# Designing a minibinder for a Lactobacillaceae MmcQ/YjbR protein

The target is an MmcQ/YjbR family DNA-binding protein from Lactobacillaceae.

Target sequence: MIMNVPMNKLGLEGTQEVWIIDLKLNPELIGLLQQKRGYFPAYHMNKEHWSSVILNDETDFAELKNLIDDSYQITNS

Starting binder: MSEKFKSKEKVFDGFEKILNNPSLSSEEKIDELEKILRKNLGVDEEKLKKDFKKNRKAVKKAKSKKEVKKILLIIVVEYTIIVLLLMN

This is the structural model for those sequences.
Amino acid sequence: MIMNVPMNKLGLEGTQEVWIIDLKLNPELIGLLQQKRGYFPAYHMNKEHWSSVILNDETDFAELKNLIDDSYQITNS
Amino acid sequence: MSEKFKSKEKVFDGFEKILNNPSLSSEEKIDELEKILRKNLGVDEEKLKKDFKKNRKAVKKAKSKKEVKKILLIIVVEYTIIVLLLMN
Repeated sequence: MIMNVPMNKLGLEGTQEVWIIDLKLNPELIGLLQQKRGYFPAYHMNKEHWSSVILNDETDFAELKNLIDDSYQITNS
Repeated sequence: MSEKFKSKEKVFDGFEKILNNPSLSSEEKIDELEKILRKNLGVDEEKLKKDFKKNRKAVKKAKSKKEVKKILLIIVVEYTIIVLLLMN
């Protein structure tokens, strides 16, 4: 789901709103992704199985398209 | 199933190439995105035109190049989800 949330809900400073997508992913991959800029423990979902990804001018679609596909497969399995 | 996955990958690769092409203006990127969707998805042409008229308006209203990039990314992510719904 794509949604607009205040930055402080992601553990960042400020109340500026940012667009995010919540992705269900393999927990091991979530641990690795949290080391990357723009990837966070999920805003409203189970943080062990979900990640929130910021959608902005710095987002790498090459990487994100594969994660969206993976999440779709996990969610619809 | 294998061919469906290959077809969606071509669309996603096309999205990536369009977004990252420094030779395209913002308006050209929107035009190329509409073209790729028209070619690869069996969507209603009039609905696609209406959606992309709205997308062009949003890009024109953008206040900065960073905002344009964000708008384009969101459009592409939304259509990535639609591609997965239609091609899986």

All structures and binding effects described here come from computation, not measurement.

## Candidate 1

Problem: Binder Glu16 contacts target Ala62 and forms a salt bridge with Lys65, while binder Leu84 rests against target Ile68, Asp69 and Tyr72. What would you expect from Glu16Ile with Leu84Ile?

Solution: Expect much weaker binding, with no reliable docking predicted. Isoleucine cannot form the salt bridge, which may contribute. The starting design remains the incumbent, the best so far.

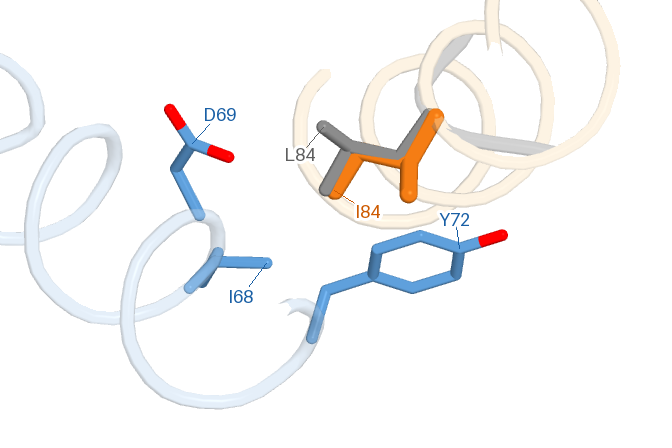
Leu84Ile overlaid on the earlier pose near target Ile68, Asp69 and Tyr72, with old side chains gray, new ones orange and target residues blue. Throughout, dashed lines are the polar contacts of just the one model drawn; the description keeps to bonds found in a majority of the models.

## Candidate 2

Problem: Binder Phe12, Lys70 and Asn88 contact target Lys65, Asn56 and Tyr72, respectively, and binder Ile81 grazes target Ile2, Ile21 and Ile68. How should Phe12Asn, Lys70Asp, Ile81Val and Asn88Ile compare with the incumbent?

Solution: Binding is likely severely impaired, and no dependable complex emerges. Possible causes include losing the aromatic ring and placing a negative charge near target Asp57.

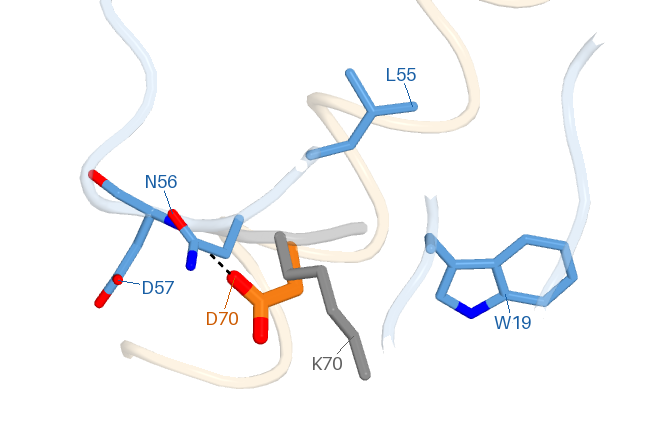
Lys70Asp beside target Trp19, Leu55, Asn56 and Asp57.

## Candidate 3

Problem: In binder helix 4, Lys70 contacts target Asn56 and Thr80 contacts target Ile68. What do Lys70Arg and Thr80Ser mean for target engagement?

Solution: Probably stronger engagement, and this becomes the incumbent. Arg70 keeps Asn56 and reaches target Trp19, while Ser80 keeps Ile68. Binder Leu73 loses target Asn56, and binder Val77 loses target Leu55. Arginine's flat, charged tip suits aromatic rings and may outweigh those losses, though neither substitution is tested alone.

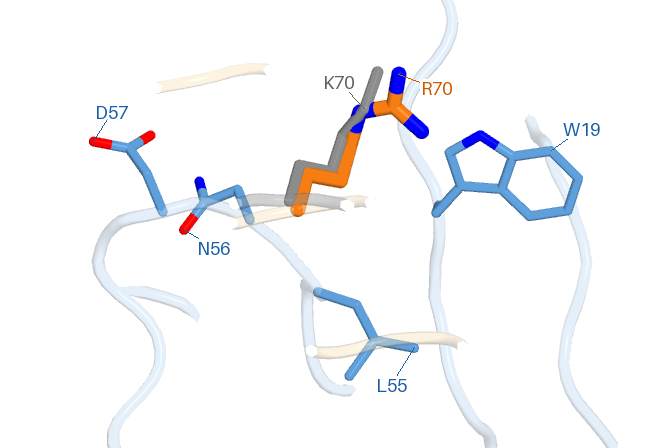
Lys70Arg beside target Trp19, Leu55, Asn56 and Asp57.

## Candidate 4

Problem: Binder Val76, Glu78 and Leu85 touch target Phe61, Ile2 and Tyr72, respectively, and binder Ile81 brushes target Ile21 and Ile68. Do Val76Tyr, Glu78Val, Ile81Phe and Leu85Tyr make an improvement or a regression?

Solution: A large predicted regression, with no credible placement on the target. Adding several aromatic rings to helix 4 may overcrowd its binding face.

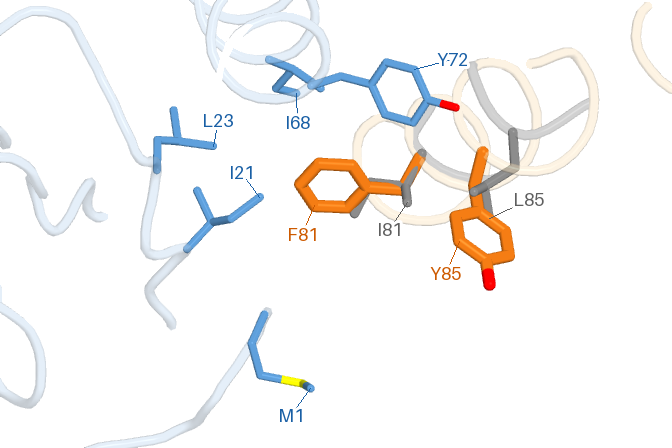
Ile81Phe and Leu85Tyr overlaid on the earlier pose, with target Met1, Ile21, Leu23, Ile68 and Tyr72.

## Candidate 5

Problem: Binder Phe12 lies against target Lys65, with which binder Asp13 pairs its charge. Binder Phe15 meets target Phe61, and binder Val77 meets target Ile2 and Ile68. What would you expect from Phe12Leu, Asp13Glu, Phe15Trp and Val77Ile?

Solution: Expect far weaker binding, as the modelled docking becomes unreliable. Each substitution preserves chemical class, so size and shape may matter here.

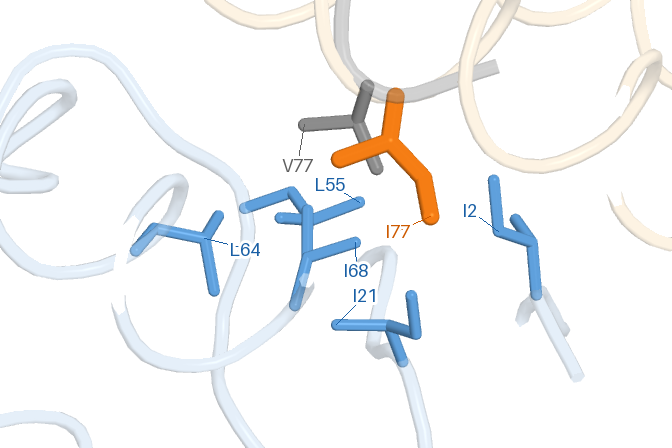
Val77Ile among target Ile2, Ile21, Leu55, Leu64 and Ile68.

## Candidate 6

Problem: Neither Met1, at the binder's terminus, nor Asn20, in its helix 1, touches the target consistently. How should Met1Asn with Asn20Tyr compare with the incumbent?

Solution: Binding is likely improved, and both substitutions carry forward. Asn1 still makes no lasting contact, but Tyr20 lies against target Phe61 and hydrogen-bonds to the backbone of Thr59 and Phe61. Binder Leu73 also regains target Asn56. Tyrosine, offering both a ring and a hydroxyl, is the plausible contributor, although it is not isolated.

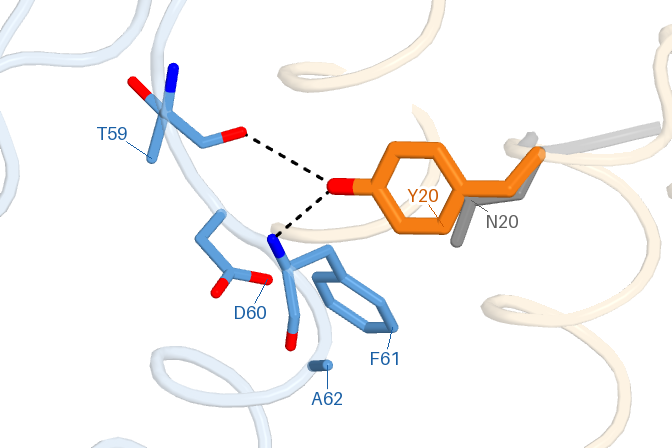
Asn20Tyr beside target Thr59, Asp60, Phe61 and Ala62.

## Candidate 7

Problem: Binder Lys66, Glu78 and Asn88 contact target Asp57, Ile2 and Tyr72, respectively. Binder Leu84 meets target Ile68, Asp69 and Tyr72, with a backbone hydrogen bond to the last. How do Lys66Leu, Glu78Arg, Leu84Pro and Asn88Leu affect engagement?

Solution: Probably much weaker engagement, without a trustworthy bound structure. Proline may distort helix 4, and Leu66 removes a positive charge beside Asp57.

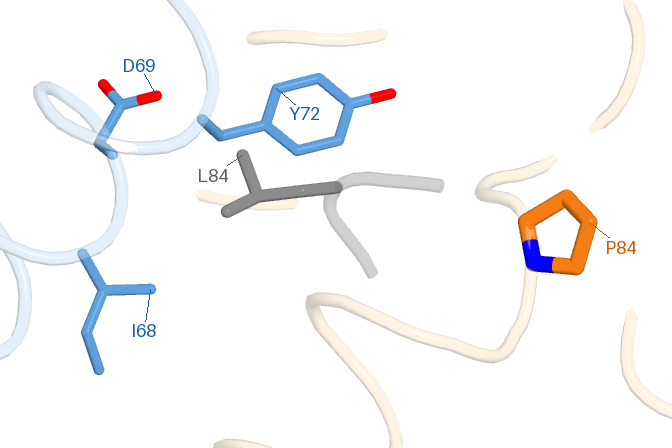
Leu84Pro overlaid on the earlier pose near target Ile68, Asp69 and Tyr72.

## Candidate 8

Problem: Binder Phe12 rests on target Lys65, and binder Lys69 on target Asp57. Is Phe12Leu with Lys69Ala an improvement or a regression?

Solution: A large predicted regression. Leu12 only grazes target Phe61 and Lys65, Ala69 scarcely reaches Asp57, and binder Leu84 loses its backbone hydrogen bond to target Tyr72. The smaller side chains seem to loosen the fit.

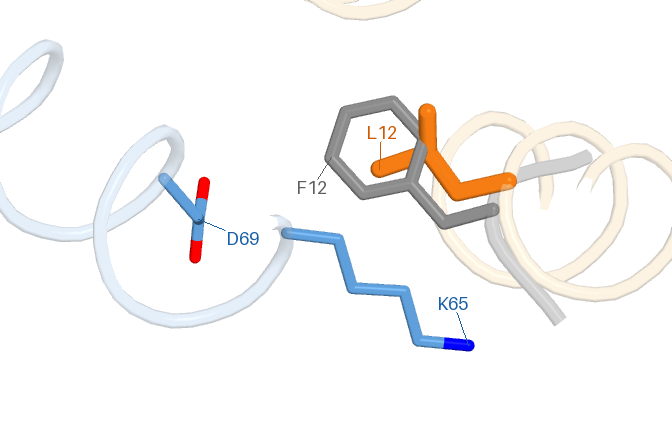
Phe12Leu beside target Lys65 and Asp69.

## Candidate 9

Problem: Binder Val77 sits among target Ile2, Phe61 and Ile68, while binder Asn88 touches target Tyr72. What would you expect from Val77Met with Asn88Glu?

Solution: Expect much weaker binding, with no convincing complex predicted. Methionine may be too long for this hydrophobic site, though the new charge at 88 could also be responsible.

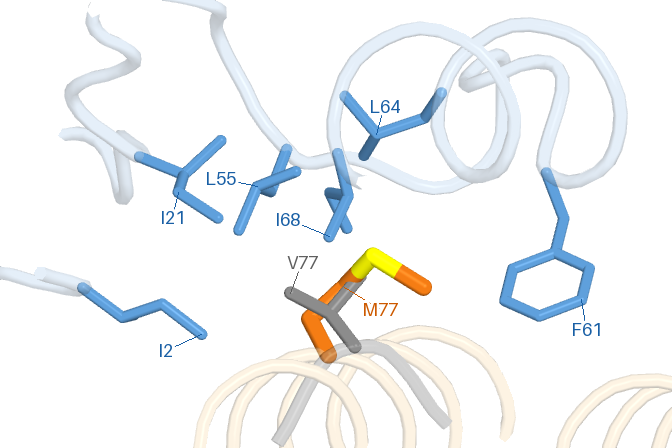
Val77Met among target Ile2, Ile21, Leu55, Phe61, Leu64 and Ile68.

## Candidate 10

Problem: Binder Asp13 forms a salt bridge with target Lys65, and binder Lys69 contacts target Asp57. How should Asp13Ile with Lys69Ala compare with the incumbent?

Solution: Binding is likely greatly impaired, and the binder's position is uncertain. Both substitutions remove charges that complement the target. Lys69Ala also appears in candidate 8, which makes it a suspect without isolating it.

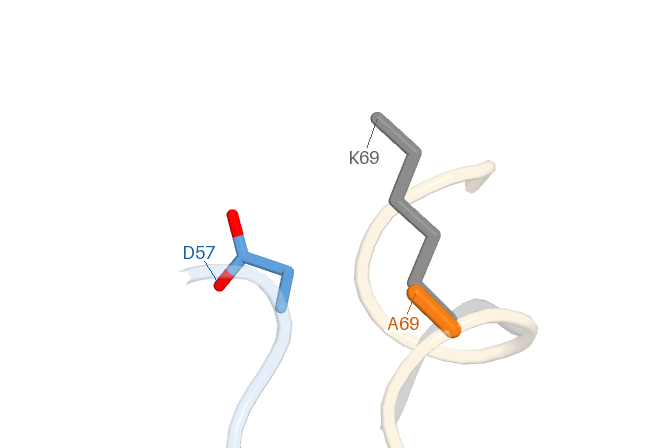
Lys69Ala overlaid on the earlier pose near target Asp57.

## Candidate 11

Problem: Binder Lys8 forms a salt bridge with target Asp69. Binder Glu16 forms one with target Lys65 and touches Phe61 and Ala62. Binder Lys66 meets target Asp57, and binder Arg70 meets target Trp19 and Asn56. How do Lys8Arg, Glu16Met, Lys66Arg and Arg70Leu affect engagement?

Solution: Probably far weaker engagement. Arg8 keeps its salt bridge, Arg66 gains one with Asp57, and binder Glu9 pairs with Lys65. However, Met16 retains only its packing, and binder Asp13 also loses Lys65. Leu70 keeps Trp19, but it and binder Leu73 lose Asn56, while binder Ile74 loses target Leu55. New salt bridges apparently cannot offset these losses.

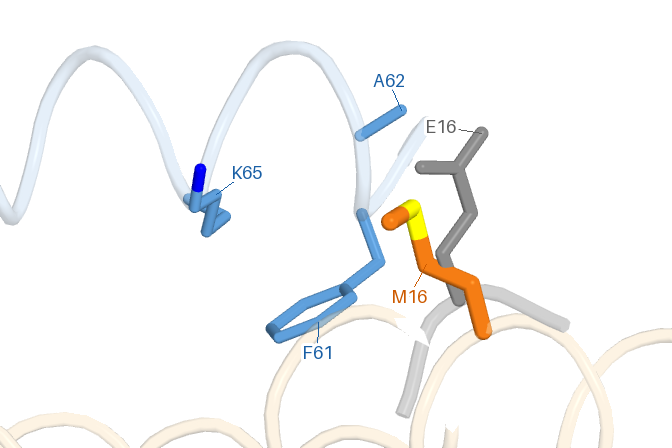
Glu16Met beside target Phe61, Ala62 and Lys65.

## Candidate 12

Problem: Binder Val43, in a loop, has no lasting target contact. Binder Val77 meets target Ile2, Phe61 and Ile68, and binder Ile81 grazes target Ile2 and Ile21. Binder Leu84 meets target Ile68, Asp69 and Tyr72. Do Val43Ile, Val77Thr, Ile81Met and Leu84Val make an improvement or a regression?

Solution: A predicted improvement, and the new incumbent. Thr77 now contacts Ile2, Leu55 and Leu64, and Met81 settles against Ile2 and Ile21. Val84 keeps the packing but loses the backbone hydrogen bond to Tyr72, while Ile43 remains uninvolved. Flexible methionine beside compact neighbors may fit this hydrophobic patch better, but the credit belongs to the combination.

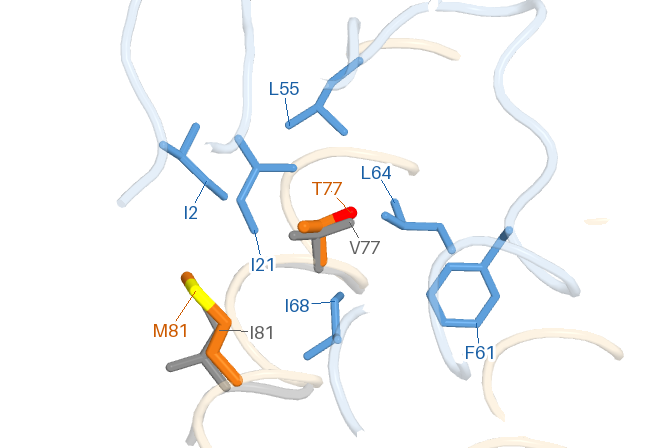
Val77Thr and Ile81Met among target Ile2, Ile21, Leu55, Phe61, Leu64 and Ile68.

## Candidate 13

Problem: Binder Leu73 contacts target Leu55, Asn56, Thr59 and Phe61, and binder Met81 contacts target Ile2 and Ile21. What would you expect from Leu73Val with Met81Leu?

Solution: Expect roughly unchanged binding, so the incumbent stays. Val73 keeps only Leu55 and Thr59, while Leu81 preserves methionine's partners. Both positions appear to tolerate another aliphatic side chain, at least together.

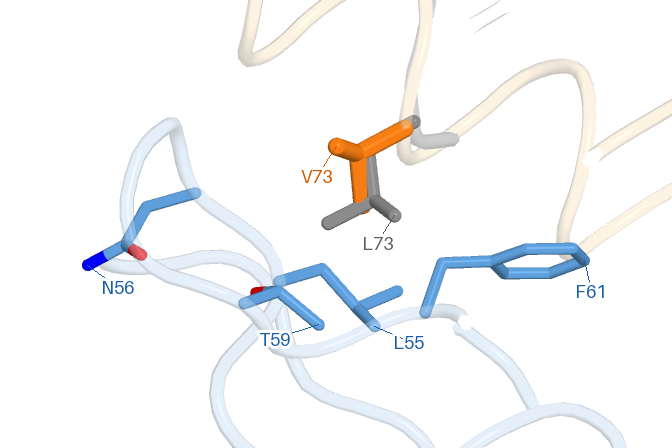
Leu73Val beside target Leu55, Asn56, Thr59 and Phe61.

## Candidate 14

Problem: Binder Phe12, Phe15 and Ser80 contact target Lys65, Phe61 and Ile68, respectively. Binder Asn88 touches target Tyr72 and hydrogen-bonds to Gln73. How should Phe12Trp, Phe15Tyr, Ser80Pro and Asn88Lys compare with the incumbent?

Solution: Binding is likely severely impaired, with no dependable docking. Proline could kink helix 4, and the larger aromatics could crowd helix 1.

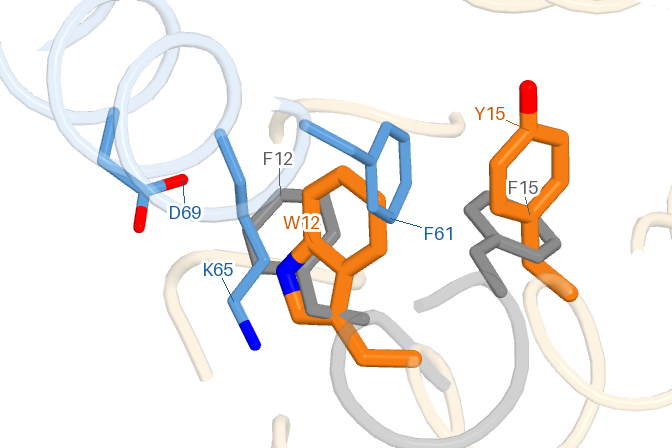
Phe12Trp and Phe15Tyr beside target Phe61, Lys65 and Asp69.

## Candidate 15

Problem: Binder Phe15 rests against target Phe61, and binder Val84 against target Ile68, Asp69 and Tyr72. How does Phe15Lys with Val84Ile affect engagement?

Solution: Probably much weaker engagement, and the modelled arrangement is unreliable. Lysine puts a charge where aromatic rings met, a plausible cost. Isoleucine at 84 also appears in candidate 1, so it cannot be cleared.

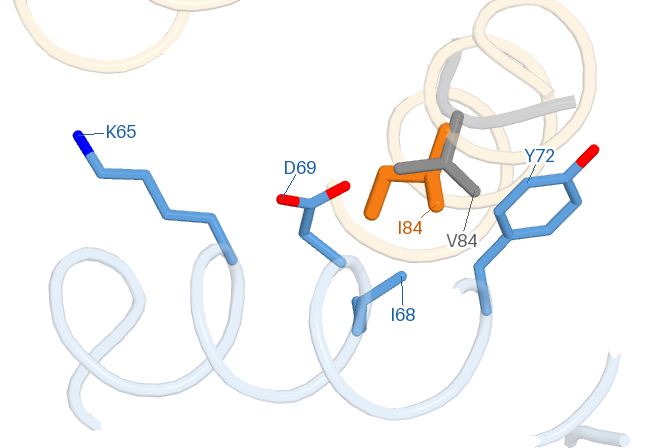
Val84Ile overlaid on the earlier pose near target Lys65, Ile68, Asp69 and Tyr72.

## Candidate 16

Problem: Binder Lys69 and Glu78 contact target Asp57 and Ile2, respectively. Binder Val84 meets target Ile68, Asp69 and Tyr72, and binder Leu85 brushes Tyr72. Do Lys69Met, Glu78Lys, Val84Thr and Leu85Phe make an improvement or a regression?

Solution: A predicted regression. Met69 keeps Asp57 without complementing its charge, Lys78 only skims Ile2, and Thr84 retains just Tyr72. Binder Ser80 also loses Ile68. Phe85 engages Tyr72 and binder Thr77 gains target Ile21, but these gains may not repay the reduced coverage of Ile68.

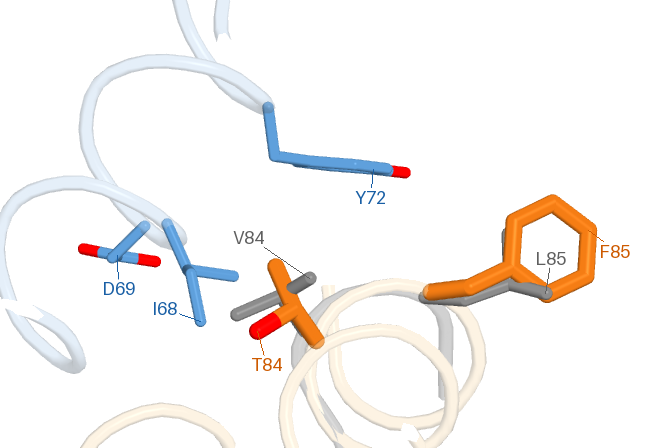
Val84Thr and Leu85Phe beside target Ile68, Asp69 and Tyr72.

## The final design

Candidate 12 is the best overall, with a confidently modelled interface and far better predicted binding than the start. It carries Met1Asn, Asn20Tyr, Val43Ile, Lys70Arg, Val77Thr, Thr80Ser, Ile81Met and Leu84Val.

Final sequence: NSEKFKSKEKVFDGFEKILYNPSLSSEEKIDELEKILRKNLGIDEEKLKKDFKKNRKAVKKAKSKKEVKRILLIIVTEYSMIVVLLMN

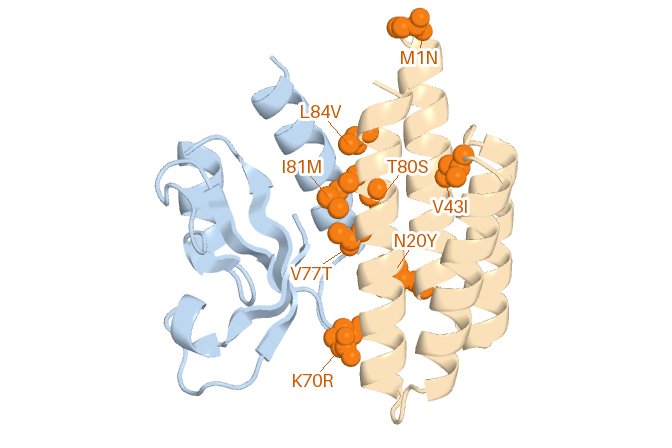
The final complex, with the target pale blue, the binder pale orange and side chains that differ from the start as orange spheres.

## What this target wants

On binder helix 1, the predictions favor Phe15, Leu19 and Tyr20 around target Phe61, with the tyrosine also hydrogen-bonding to target backbone. Binder Phe12 and acidic residues at 13 and 16 meet target Lys65, while binder Lys8 complements target Asp69.

On helix 4, they favor lysines at 66 and 69 near target Asp57, and Arg70 against target Trp19. Aliphatic residues at binder 73, 74 and 76 cover the region around target Leu55 and Phe61. Compact side chains suit 77, 80 and 84, with methionine or possibly leucine at 81 reaching target Ile2 and Ile21. Binder Asn88 supplies a hydrogen bond to target Gln73.

The predictions disfavor combinations that remove complementary charges, replace binder Phe12 or Phe15, enlarge positions 76 or 77, or put proline in helix 4. Because substitutions always come in groups, each single-position preference remains an inference.